# Side-chain changes in a minibinder against ribosomal protein bS6

The target was the small ribosomal subunit protein bS6 from Alphaproteobacteria.

Target sequence: MALYEHLLIARQDISAQAVDALATHLKTIVEGEGGKVEKQEYWGLRGLAYRIKKNRKGHYVLLNINAPAKAVIELERQLKINEDVLRFLTVKVEAFEVSSNKARRDDRADKPEAENTEELV

Starting binder sequence: SREEEVERILREVASKLDDKTKEKMIEVLRRYMEDPYGIALMDSYDIIKKVDEELAERFMKLFRALDAEKIKRYLRELLRILEQ

Predicted complex (target, then binder):
Amino acid sequence: MALYEHLLIARQDISAQAVDALATHLKTIVEGEGGKVEKQEYWGLRGLAYRIKKNRKGHYVLLNINAPAKAVIELERQLKINEDVLRFLTVKVEAFEVSSNKARRDDRADKPEAENTEELV
Amino acid sequence: SREEEVERILREVASKLDDKTKEKMIEVLRRYMEDPYGIALMDSYDIIKKVDEELAERFMKLFRALDAEKIKRYLRELLRILEQ
Repeated sequence: MALYEHLLIARQDISAQAVDALATHLKTIVEGEGGKVEKQEYWGLRGLAYRIKKNRKGHYVLLNINAPAKAVIELERQLKINEDVLRFLTVKVEAFEVSSNKARRDDRADKPEAENTEELV
Repeated sequence: SREEEVERILREVASKLDDKTKEKMIEVLRRYMEDPYGIALMDSYDIIKKVDEELAERFMKLFRALDAEKIKRYLRELLRILEQ
């Protein structure tokens, strides 16, 4: 069992309900391998640093995962083949961040980057 | 020491980036390294990977099994090195 912060980016054009369903599916995967998702945070629709598969923005979701490593391996395997997922990163951590302004659907989620909007994707 | 190894890897990262790529990384770190640091980490990894994939993996390993404060501290150190 170890602690992981898992950040995923879903494609821009799916609904908030579809993003929630995706997160629920991932939680089911983690639980099926003997783990637990201890926190789920939606960080909003945000500009990407670069365009991914013609998306300039994406839905950012954080999962705090307490699980055996095999749960993360399976989670990532399924994410690699999911067409709604643009990008993900999993970091093993010693402790989860205690509080975050991100949980308030932060008021700066969509800061414009007009000079690089076209080339970021 | 651990800290000397971290600084060495971060300086190696800085040495591999041209000026335009350094400016992009500085912008990412200034915007995100305190909140949410996960974006800063993800974007930094991706920037490094485009230049040197093996260095990107060594960079990412620095952040394993740390708490948020240590992760942010290493990202601040990277920013300091990039800004000279």

All structures and effects on binding described here were inferred by computation, not observed in experiments.

## 1. Positions 63 and 65

Changing binder phenylalanine 63 to glutamine and alanine 65 to methionine was predicted to be very harmful. Both lay in helix 4, where Phe63 had grazed target Val91 and Lys92, and Ala65 had formed a backbone hydrogen bond with Lys92. The mutant could not be placed reliably on the target, and neither change could be blamed alone. The starting sequence remained the working design.

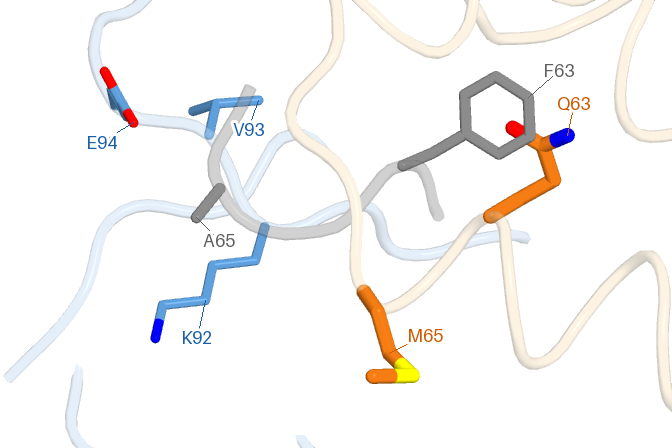
Phenylalanine 63 to glutamine and alanine 65 to methionine near target Lys92, Val93 and Glu94, with old side chains gray, new ones orange and target residues blue. These views use one predicted model apiece and draw its polar contacts as dashes; the text goes by what most predictions agree on, which may be fewer bonds.

## 2. Position 39

Isoleucine 39 to threonine, in binder helix 3, was predicted to be severely harmful. The isoleucine had rested against target Tyr60, whereas the mutant had no dependable binding position. A smaller, more polar side chain probably covered this aromatic surface poorly.

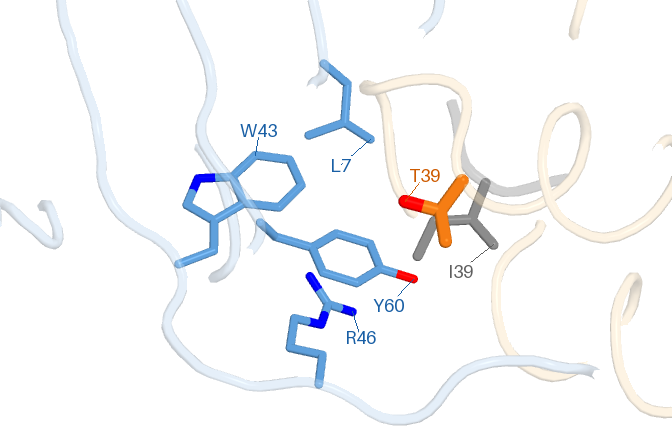
Isoleucine 39 to threonine, with target Leu7, Trp43, Arg46 and Tyr60.

## 3. Position 36

Proline 36 to glycine, in the loop before helix 3, was predicted to be harmless but brought no gain. The proline had lain against target Trp43, while glycine made no lasting contact. The binder shifted, losing its Asp46 hydrogen bond to target Tyr50 but bringing Ile47 against that ring and Arg64 into a salt bridge with target Glu76. Such exchanges may have balanced out, and the working design kept its proline.

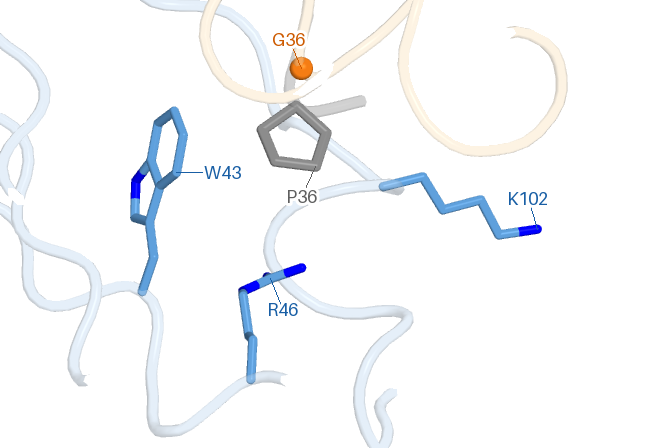
Proline 36 to glycine, with target Trp43, Arg46 and Lys102.

## 4. Positions 41 and 42

Leucine 41 to tyrosine with methionine 42 to leucine was predicted to be highly harmful. In helix 3, Leu41 had only brushed target Leu89 and Val91, but Met42 had nestled among Leu7, Ile9, Arg87, Phe88 and Leu89. No credible complex emerged for the mutant. Branched leucine may have fitted less well than flexible methionine, or tyrosine may have been too bulky; the pair could not separate these explanations.

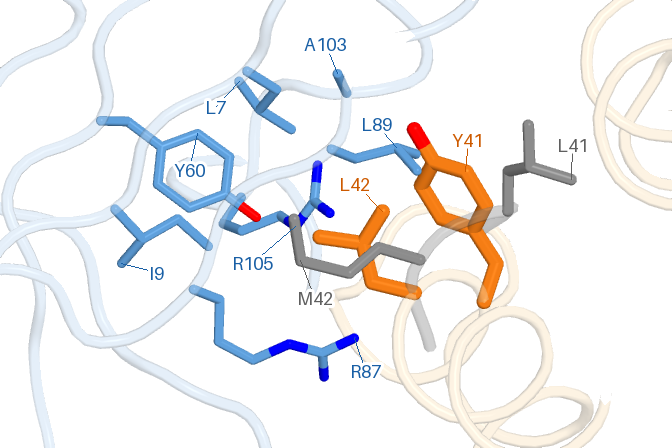
Leucine 41 to tyrosine and methionine 42 to leucine, with target residues including Leu7, Ile9, Arg87 and Leu89.

## 5. Positions 66 and 71

The mutant combining leucine 66 to phenylalanine and isoleucine 71 to tyrosine was also predicted to be very harmful. Binder Leu66, in a loop, had shared a backbone hydrogen bond with target Glu94, and Ile71, in helix 5, had just reached Val93. The mutant's placement was uncertain. One or both rings may have crowded this part of the binder.

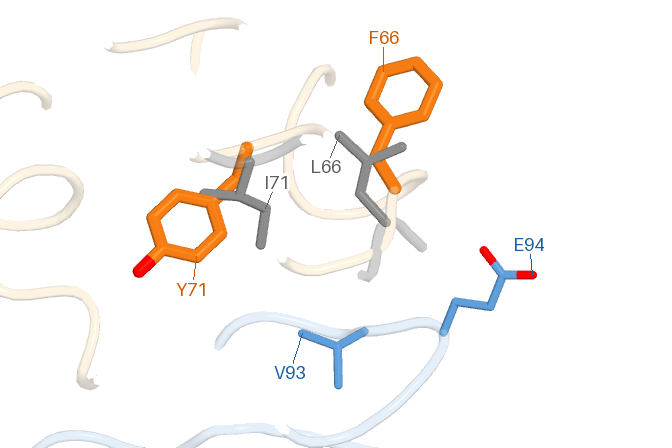
Leucine 66 to phenylalanine and isoleucine 71 to tyrosine, laid onto the earlier design's pose beside target Val93 and Glu94.

## 6. Position 36

For proline 36 to aspartate, the prediction was strongly harmful, and no reliable arrangement of the complex remained. Since glycine had been tolerated in this loop, losing the proline's contact with target Trp43 seemed an insufficient explanation. Placing a carboxylate, which prefers water, beside that ring was a more plausible cost.

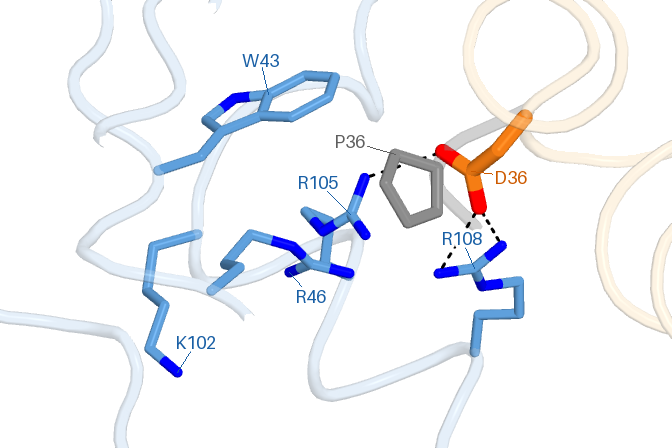
Proline 36 to aspartate, with target Trp43, Arg46, Lys102, Arg105 and Arg108.

## 7. Position 68

Alanine 68 to lysine, in helix 5, was predicted to be harmful. Alanine had sat snugly against target Glu97, which the lysine scarcely reached despite its opposite charge. The binder moved, gaining contacts with target Arg108 but losing the salt bridge from its Lys72 to Glu97 and the backbone bond from its Leu66 to Glu94. The site seemed to suit a small side chain.

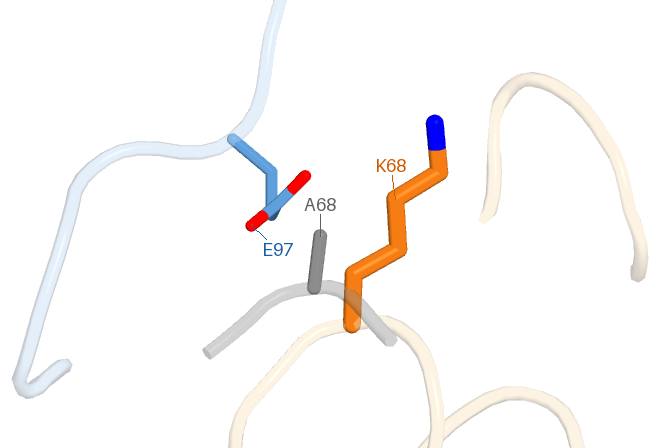
Alanine 68 to lysine, with target Glu97.

## 8. Position 35

Lengthening a loop residue, aspartate 35 to glutamate, was predicted to be harmful as well. Aspartate had lightly contacted target Ser100 and Asn101. Glutamate lay against Lys102 but also approached Glu97, and the binder shifted, losing its Asp46 hydrogen bond to target Tyr50. The extra length may have brought like charges too close.

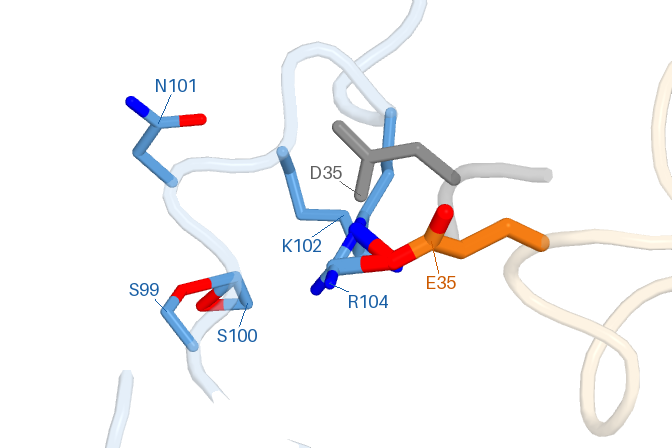
Aspartate 35 to glutamate, with target Ser99, Ser100, Asn101, Lys102 and Arg104.

## 9. Position 28

Valine 28 to isoleucine, in helix 2, was predicted to be very harmful. Valine had made no persistent contact with the target, yet the mutant lacked a trustworthy binding position. The contacts did not explain this result.

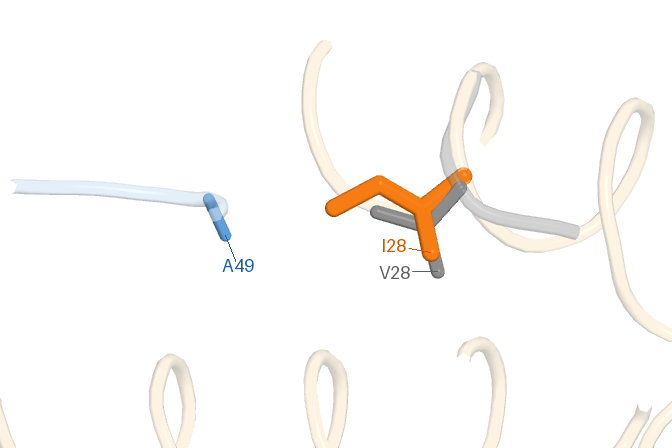
Valine 28 to isoleucine, with target Ala49.

## 10. Position 38

Glycine 38 to lysine, in helix 3, was predicted to be helpful. Glycine had hardly reached target Leu7 and Leu89, whereas lysine lay along both and formed a salt bridge with Glu5. Its hydrocarbon stem and charged tip probably suited a greasy patch bordered by an acid.

The binder also shifted, so that Arg31 and Tyr32 met target Lys102 and Asp35 formed a hydrogen bond with Ser100. Binder Asp46 left target Tyr50, and the backbone bond between binder Ala65 and target Lys92 was lost. This mutant became the working design.

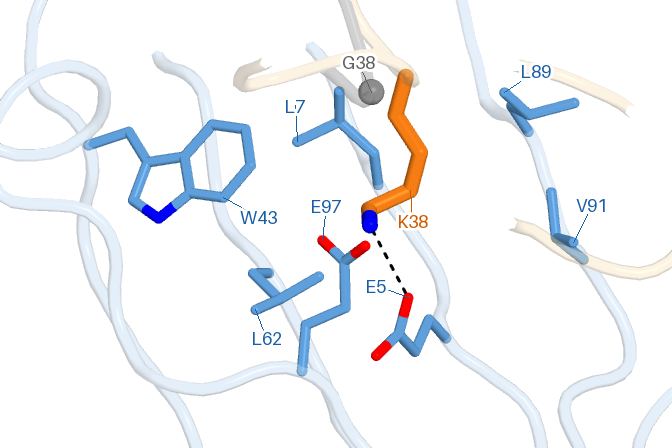
Glycine 38 to lysine, with target residues including Glu5, Leu7 and Leu89.

## 11. Position 41

In the new working design, leucine 41 to valine was predicted to be harmful. Both side chains leaned on target Leu89, although the shorter valine may have covered it less fully. A salt bridge elsewhere, between binder Arg64 and target Glu76, also disappeared, so the cause was uncertain.

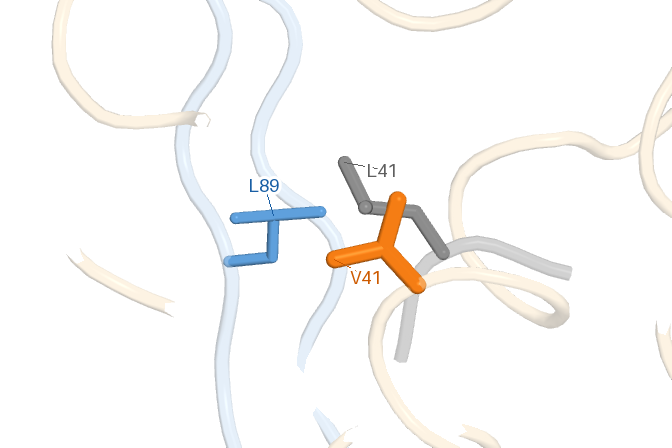
Leucine 41 to valine, with target Leu89.

## 12. Position 41

Leucine 41 to arginine was predicted to be very harmful. Arginine gave up the contact with target Leu89, lay against Val91 and formed a salt bridge with Glu5, already the partner of binder Lys38. The binder moved, and Arg31, Tyr32 and Asp35 lost their hold on target Lys102 and Ser100. Together with the valine result, this suggested a preference for a nonpolar side chain of leucine's size.

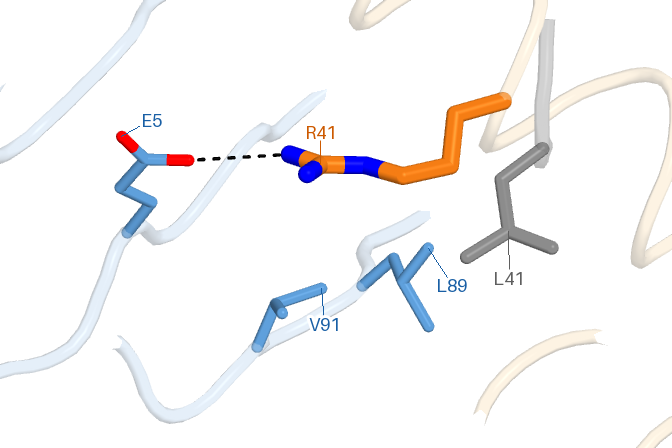
Leucine 41 to arginine, with target Glu5, Leu89 and Val91.

## 13. Positions 49 and 50

Lysine 49 to leucine and lysine 50 to arginine, both in helix 3, were together predicted to be helpful. Binder Lys49 had stood near the like charge of target Arg87, which the neutral leucine merely skimmed. Binder Arg50 kept the lysine's contact with target Tyr50 and also reached Glu118. Relief of repulsion, the broader arginine contact or both could have accounted for the gain. Both changes entered the working design.

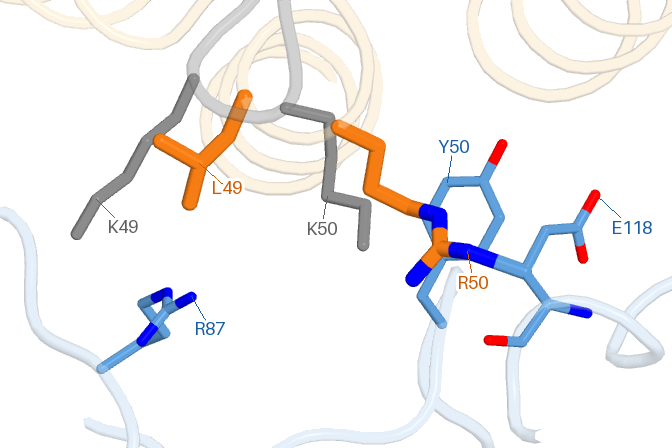
Lysine 49 to leucine and lysine 50 to arginine, with target Tyr50, Arg87 and Glu118.

## 14. Positions 21 and 31

Threonine 21 to lysine with arginine 31 to glutamate, both in helix 2, was predicted to be severely harmful. Lysine pressed against target Tyr50, which threonine had only grazed. Glutamate kept the backbone hydrogen bond to target Lys102 and removed a like-charge approach to Lys111. These local effects looked favorable, but binder Arg50 lost target Glu118 and binder Asp67 neared the like charge of Glu94. The pair alone could not show which change was responsible.

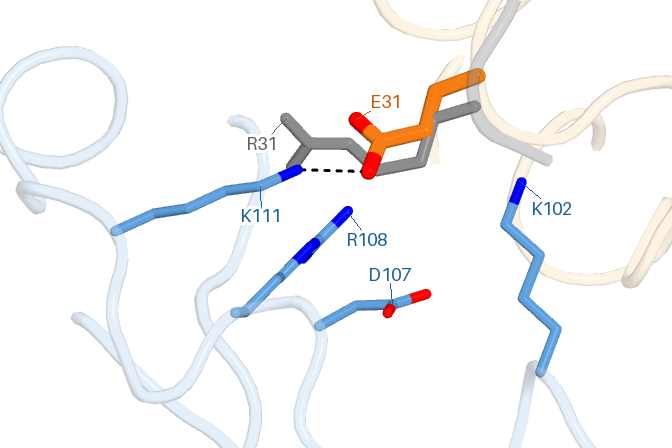
Arginine 31 to glutamate, with target Lys102, Asp107, Arg108 and Lys111.

## 15. Position 31

On its own, arginine 31 to glutamate was predicted to be very harmful. The backbone hydrogen bond survived, and glutamate even gained salt bridges with target Lys102 and Arg108. Binder Arg50 again lost target Glu118, which may have contributed, but the contacts did not readily explain so large a penalty.

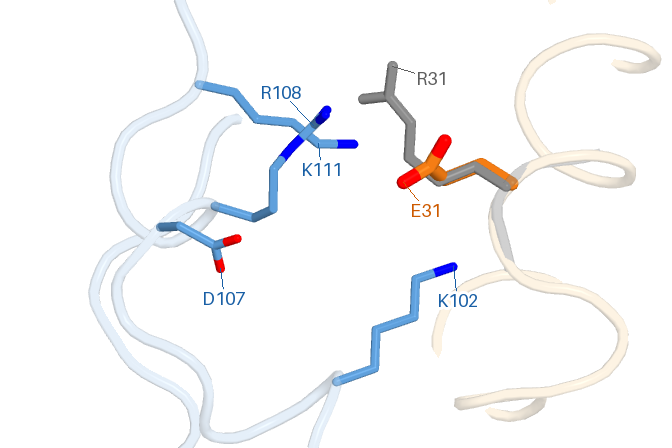
Arginine 31 to glutamate as a single change, with target Lys102, Asp107, Arg108 and Lys111.

## 16. Position 21

Threonine 21 to lysine alone was likewise predicted to be highly harmful. Both side chains made only glancing contact with target Tyr50, leaving the result unexplained. Each helix 2 change was thus damaging without the other, and neither was kept.

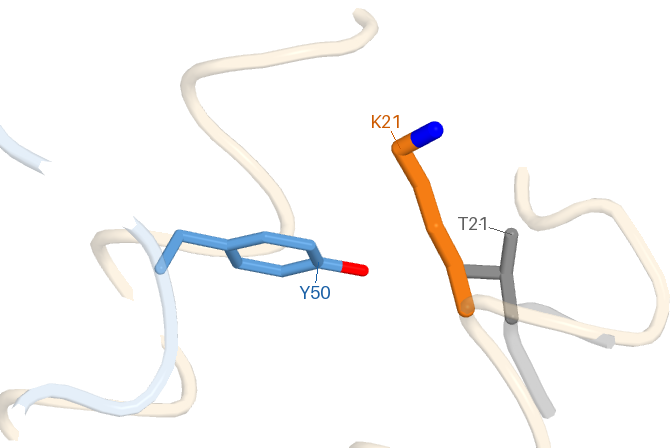
Threonine 21 to lysine, with target Tyr50.

## The final design and the target's preferences

The best design carried glycine 38 to lysine, lysine 49 to leucine and lysine 50 to arginine. It was predicted to be far better than the start, with a confidently modelled interface.

Final binder sequence: SREEEVERILREVASKLDDKTKEKMIEVLRRYMEDPYKIALMDSYDIILRVDEELAERFMKLFRALDAEKIKRYLRELLRILEQ

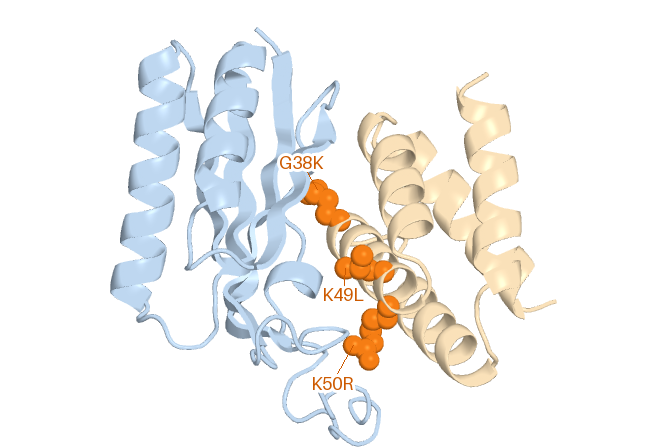
The final complex, with the target pale blue, the binder pale orange and side chains that differ from the start as orange spheres.

The predictions favored an interface centered on binder helix 3. Nonpolar side chains covered the target's hydrophobic surface: Ile39 against Trp43 and Tyr60, Leu41 against Leu89, and Met42 in the patch around Leu7, Ile9 and Leu89, although position 42 was never changed alone. Position 38 favored lysine, which could cross that surface and pair with target Glu5. Further along, Leu49 and Arg50 were favored as a pair, placing a neutral residue near target Arg87 and a long basic one against Tyr50 and Glu118.

Around this center, the final model paired binder Lys24, Asp43, Asp46 and Lys72 with target Glu115, Arg108, Arg87 and Glu97, respectively, though none of these binder residues was varied. The predictions also favored keeping Thr21, Val28, Arg31, the short Asp35, proline or glycine at 36, and a small residue at 68.

They disfavored shrinking the nonpolar side chains at 39 and 41, introducing charge at 36 or 41, and the paired changes tried in helix 4 and at 66 and 71. Above all, a new salt bridge was not enough: Arg41 and Glu31 each made such pairings, yet both mutants lost contacts elsewhere and were predicted to be much poorer binders.